Side-chain swaps in a nanobody against a bacterial Mrr domain protein

The target, a bacterial type IV restriction endonuclease Mrr domain-containing protein: MPWFDIIELLNRDPAVAHQIHARKWEEIIAGAYERAGFDEVTLTPRSGDLGRDVIAVKRGLGIVRVIDQVKAYGPGHLVTADDVRALLGVLQGDKASKGFLTTTSDFAPKLCDDILLKPFMPAQLELINGKALLARLRELAKKA

The starting nanobody (VHH): EVQLVESGGGLVQAGGSLRLSCVASGIKVSDHLMAWYRQPPGNERDWVATIFREKTLYADSVKGRFTVSRDNAKNTLYLQMNSLEPEDTATYYCWDAKNDIWGQGTLVTVSS

The site lies near the target's N-terminus, with D5, E8, L9, R12, V16 and K24 in helices and M1, P2, D13, Q19 and H21 in loops. The binder meets it with all three CDR loops and with framework residues Y37 and W47. Numbering is sequential along each chain, with no antibody scheme. None of these binders has been made or tested, so every structure and binding effect is a prediction.

1. Q: The binder's L33 (CDR1) packs against target V16, R53 and T56 (CDR2) make a salt bridge to D13 and a backbone hydrogen bond to R12, and A97 (CDR3) pairs backbones with H21. We swap L to H at position 33, R to Y at 53, T to S at 56 and A to L at 97. Does predicted binding go down? A: Yes, it is predicted to fall steeply, and no reliable complex emerges. Losing the hydrophobic leucine or the salt bridge could matter, but the swaps cannot be separated. We keep the starting design.

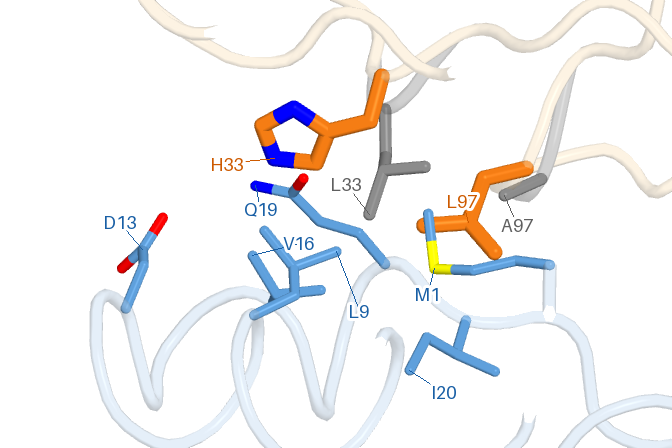
L to H at 33 and A to L at 97 near target V16, Q19 and I20, with old side chains gray, new ones orange and target residues blue. Throughout, dashed lines are the polar contacts of just the one model drawn; a bond that most other predictions lack is treated as absent in the text.

2. Q: In CDR2, the binder's K55 lies against target R12 and D13. Is complex formation favoured or disfavoured by K to N at position 55? A: Favoured, in the model. N55 touches R12 but not D13, and binder F52 gains contact with A15. A compact, neutral side chain probably sits more easily beside the positive R12. This becomes the best design so far.

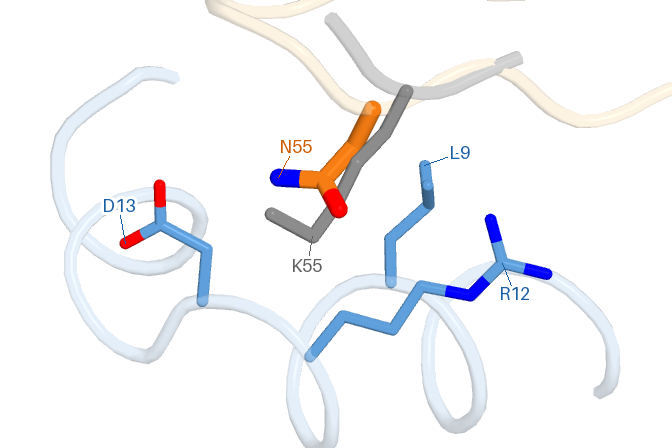
K to N at 55, with target L9, R12 and D13.

3. Q: The binder's S30 and M34 (CDR1) have no steady target contact, T56 has its backbone bond to R12, and L57 (CDR2) rests on D5, E8 and L9. With S to K at position 30, M to I at 34, T to L at 56 and L to K at 57, do we expect a stronger binder or a weaker one? A: A much stronger one, by prediction. K57 forms salt bridges with D5 and E8 and packs on M1, D5 and L9, although it comes near the like-charged R12. L56 only grazes R12, while K30 and I34 still lack steady contacts. Binder N55 trades R12 contact for a hydrogen bond to D13, Y37 stops packing on M1, and T50 leaves L9. Charge pairing is a plausible reason, but no swap is isolated here. All four go into the best design so far.

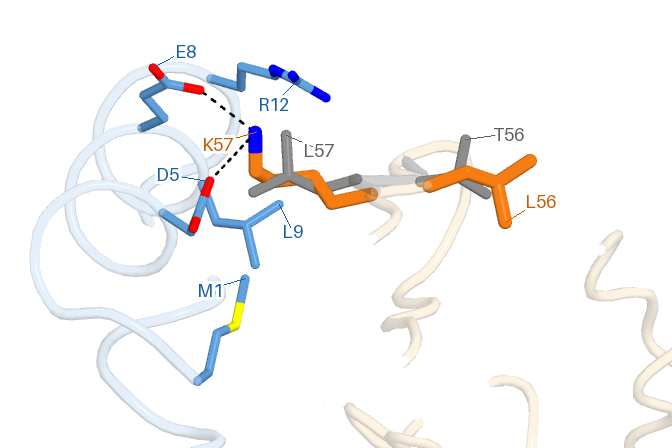
L to K at 57 and T to L at 56, with target M1, D5, E8, L9 and R12.

4. Q: The binder's K57 now bridges target D5 and E8. Would K to Y at position 57 bind more weakly than the best design so far, or more strongly? A: Far more weakly, the prediction says. Y57 packs on L9 and R12 but makes no salt bridges. Binder T50 moves from M1 to L9, and Y37 and A97 gain packing on M1 and I20. Extra packing apparently cannot replace a positive charge at this acidic patch. K57 stays.

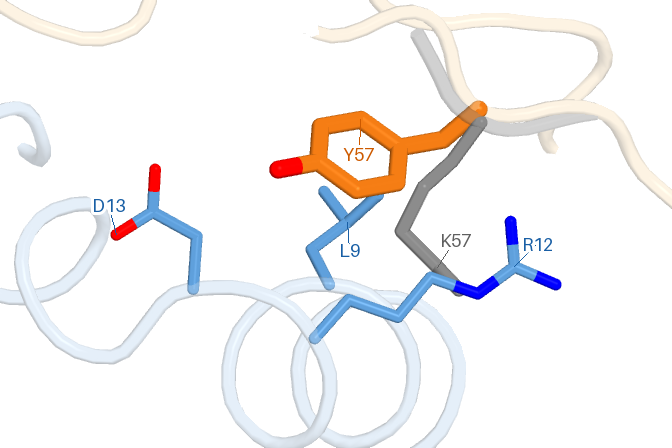
K to Y at 57, the old binder laid onto the new pose, with target L9, R12 and D13.

5. Q: In CDR1, the binder's D31 only brushes target Q19. True or false: D to E at position 31 costs some binding? A: False; predicted binding is about the same. The longer acid also just brushes Q19, so it probably has little to act on. We keep D31.

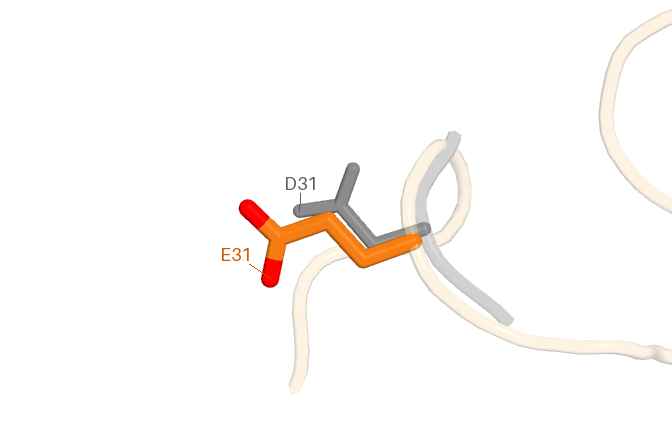
D to E at 31, with no target residue close enough to draw.

6. Q: Besides D31 near Q19, L33 on V16 and A97 paired with H21, the binder has F52 (CDR2) lying across target D13, A15, V16 and Q19. How should a variant with D to V at position 31, L to V at 33, F to D at 52 and A to R at 97 rank? A: Far below the best design so far in predicted binding, with no dependable placement on the target. Replacing an aromatic ring with an acid beside D13 looks costly, though any of the swaps may contribute. None is kept.

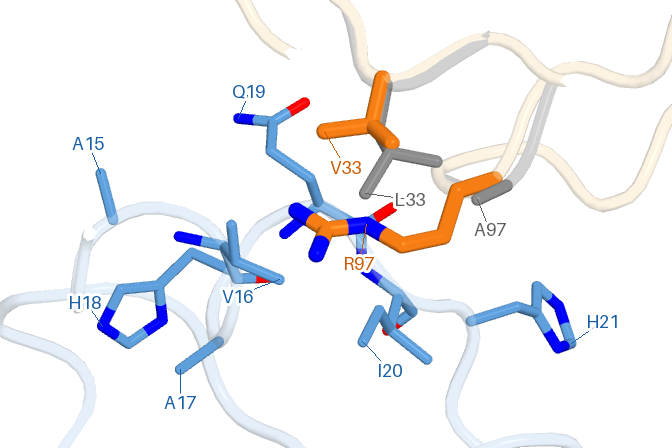
A to R at 97 and L to V at 33, laid onto the earlier design's pose, with target residues A15 through H21.

7. Q: The binder's H32 (CDR1) grazes target Q19, L33 covers V16, N55 touches L9 and bonds to D13, and D100 (CDR3) rests on H21. After H to R at position 32, L to N at 33, N to L at 55 and D to E at 100, does binding drop? A: Yes, the predicted drop is large, and the binder's position becomes uncertain. A polar residue facing V16 and a hydrophobic one facing D13 could both be mismatches, but neither is tested alone. The variant is set aside.

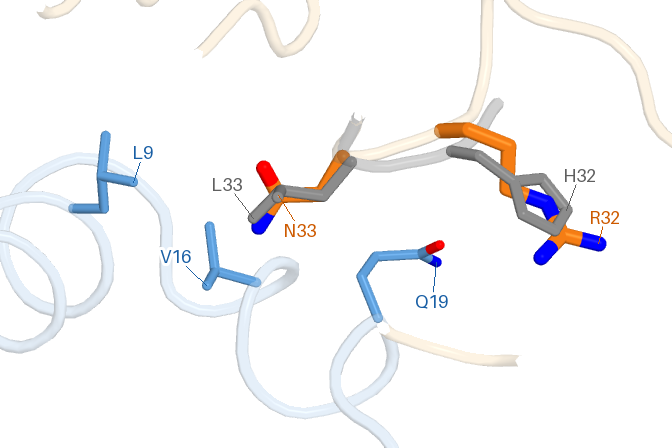
L to N at 33 and H to R at 32, laid onto the earlier design's pose, with target L9, V16 and Q19.

8. Q: The binder's L56 hardly reaches target R12. Does L to I at position 56 favour or disfavour the complex? A: Neither; computed binding is roughly unchanged. I56 is just as peripheral, and binder N55 picks up contact with R12. These similarly sized hydrophobic residues seem interchangeable here. L56 remains.

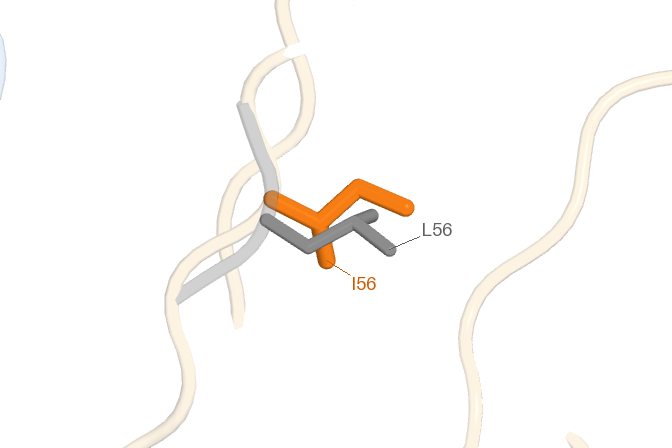
L to I at 56, with no target residue near enough to show.

9. Q: Take the same binder L56, at the fringe of target R12. Does L to S at position 56 give a stronger binder or a weaker one? A: A much weaker one, as modelled. S56 makes a backbone hydrogen bond to R12, and binder L33, N55 and K57 gain packing on Q19, R12 and E8, respectively. However, N55 loses its bond to D13 and K57 leaves M1. A bulky hydrophobic residue at 56 may help position its neighbours. We keep leucine.

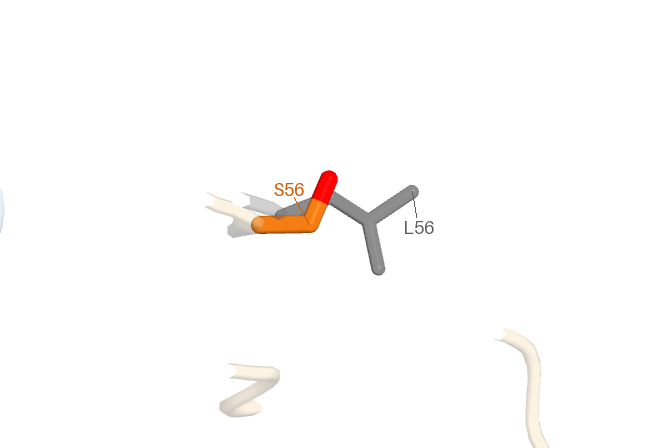
L to S at 56, with no target residue within drawing range.

10. Q: The binder's F52 spans target D13, A15, V16 and Q19. Would F to W at position 52 bind more weakly or more strongly? A: More weakly, by prediction. W52 keeps V16 and Q19 and hydrogen-bonds to D13, but gives up A15. Binder L33 also loses V16, and N55 loses its D13 bond. The larger ring probably disturbs its neighbours, so F52 stays.

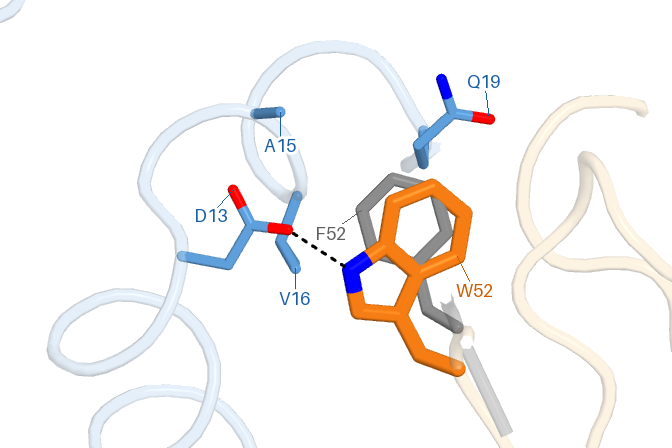
F to W at 52, with target D13, A15, V16 and Q19.

11. Q: The binder's R53 bridges to target D13. In CDR3, K98 packs and pairs backbones with Q19, N99 skims H21, and D100 rests on it. True or false: R to Y at position 53, K to R at 98, N to P at 99 and D to E at 100 together cost binding? A: True; much predicted binding is lost, and no trustworthy pose is found. The salt bridge is removed and proline may distort CDR3, but the blame cannot be assigned. Nothing carries forward.

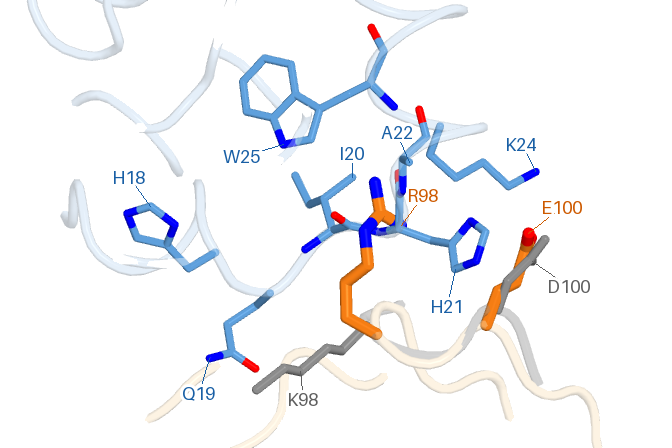
K to R at 98 and D to E at 100, laid onto the earlier design's pose, with target residues including Q19, H21 and K24.

12. Q: The binder's N55 touches target L9 and hydrogen-bonds to D13. Where should N to Y at position 55 rank against the best design so far? A: Far below it in computed binding. Y55 packs on L9 and R12 without the D13 bond, and binder K57 loses M1 and L9 while moving away from R12. The ring is probably too bulky here. N55 is retained.

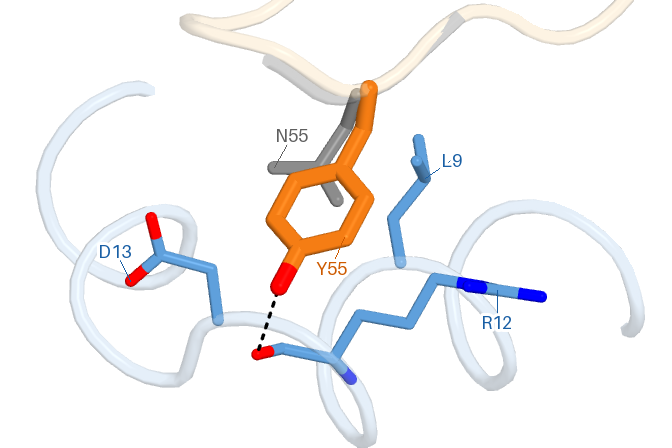
N to Y at 55, with target L9, R12 and D13.

13. Q: Return to the binder's D31, in faint contact with target Q19. After D to Y at position 31, does binding go down? A: No, it stays about level in the model. Tyrosine barely meets Q19 either, which suggests that this edge position tolerates changes of size and charge. D31 stays.

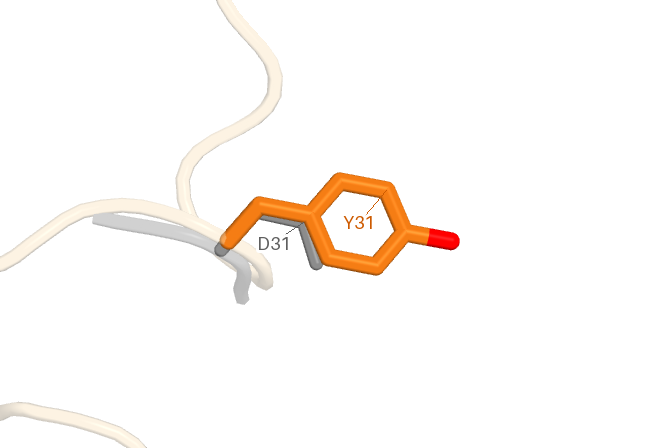
D to Y at 31, with no target residue close enough to appear.

14. Q: The binder's D100 packs against target H21. Is the complex favoured or disfavoured by D to Y at position 100? A: Disfavoured, the calculation says. Y100 touches H21, R23, K24 and E27 and hydrogen-bonds to E27. Binder N55 and L56 gain contacts with R12, while K57 loses M1. The contacts do not readily explain the decline, though an acid may suit the nearby basic residues better. We keep D100.

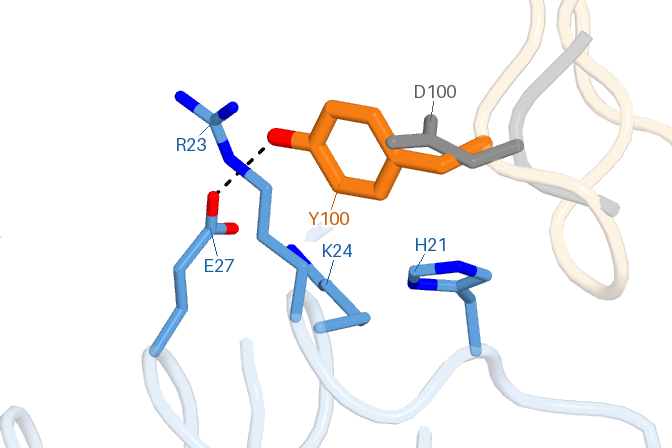
D to Y at 100, with target H21, R23, K24 and E27.

15. Q: The binder's K98 packs on target Q19 and pairs with its backbone. Does K to R at position 98 make a stronger binder or a weaker one? A: A weaker one is predicted. R98 keeps both interactions and adds a hydrogen bond to Q19. Binder L33 also reaches Q19, while K57 loses M1. The bulkier arginine may shift the binder, but the cause is unclear. K98 remains.

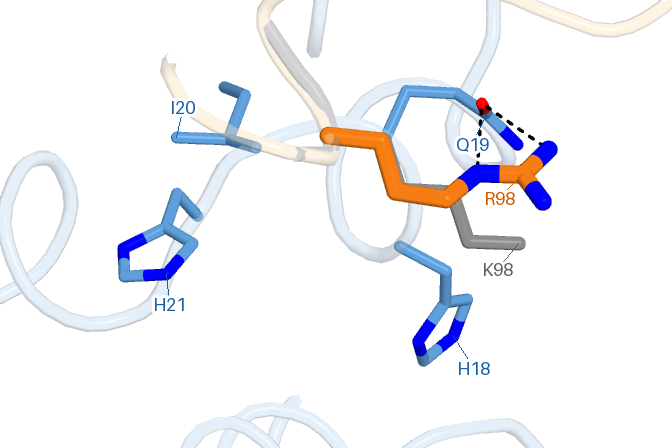
K to R at 98, with target H18, Q19, I20 and H21.

16. Q: The binder's L33 sits on target V16, L56 grazes R12, N99 skims H21 and D100 packs on it. Would L to R at position 33, L to I at 56, N to E at 99 and D to N at 100 weaken binding or strengthen it? A: Weaken it greatly, by prediction, leaving no credible pose. Isoleucine at 56 is tolerated alone, so suspicion falls on the others, perhaps the charged arginine facing hydrophobic V16. All four swaps are dropped.

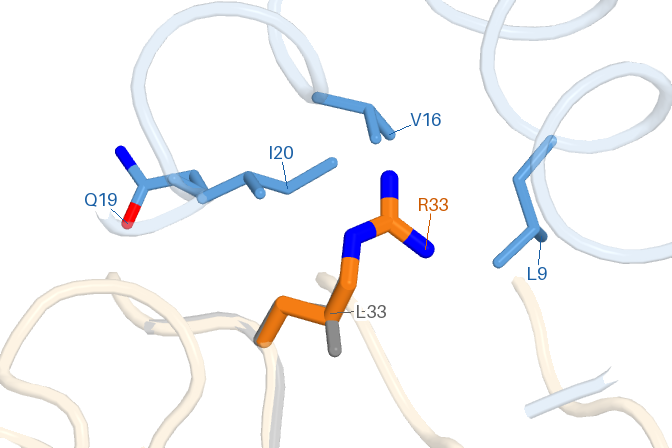
L to R at 33, laid onto the earlier design's pose, with target L9, V16, Q19 and I20.

17. Q: The binder's N55 contacts target L9 and D13, with R12 nearby. True or false: N to E at position 55 costs binding? A: True, and the predicted loss is large. E55 forms a salt bridge with R12 but gives up L9 and D13, and binder K57 loses both M1 and its D5 salt bridge. An acid probably fits poorly beside D13 and may pull CDR2 out of place. N55 stays.

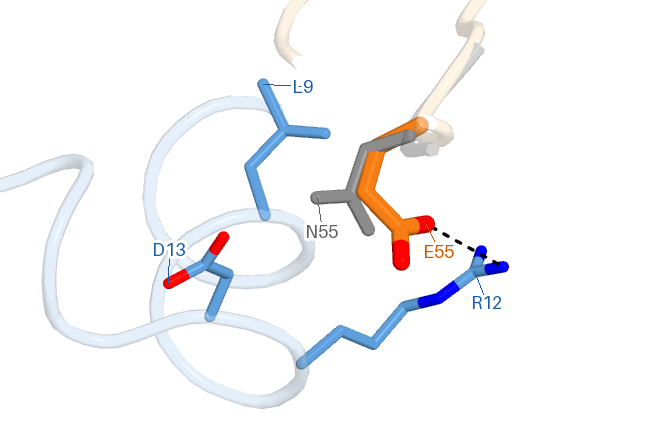
N to E at 55, with target L9, R12 and D13.

The best design overall is variant 3, which carries K30, I34, N55, L56 and K57 and is predicted to bind far better than the start, with a confidently modelled interface: EVQLVESGGGLVQAGGSLRLSCVASGIKVKDHLIAWYRQPPGNERDWVATIFRENLKYADSVKGRFTVSRDNAKNTLYLQMNSLEPEDTATYYCWDAKNDIWGQGTLVTVSS

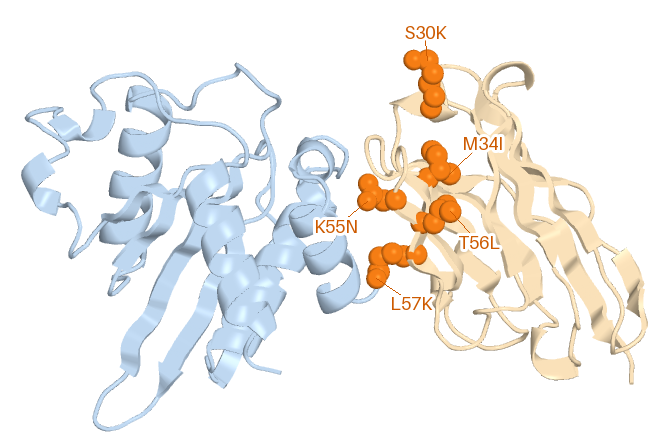
The whole final complex, target pale blue and binder pale orange, with side chains that differ from the start as orange spheres.

What does this target want? The predictions favour a binder with lysine at 57 to meet target D5 and E8, compact neutral asparagine at 55 to bond with D13, and leucine or isoleucine at 56. They prefer phenylalanine to tryptophan at 52, aspartate to tyrosine at 100, and lysine to arginine at 98. Position 31 accepts aspartate, glutamate or tyrosine.

The binder's Y37, W47 and T50 hold the target's N-terminus, W95 meets K24, and the backbones of 97 and 98 pair with H21 and Q19. Binder L33 on V16 and R53 on D13 look worth keeping, although they are changed only in groups.

The predictions argue against tyrosine at 57, bulk or charge at 55, and serine at 56. They also warn against chasing new contacts, since an added hydrogen bond or salt bridge often comes with losses elsewhere in the interface.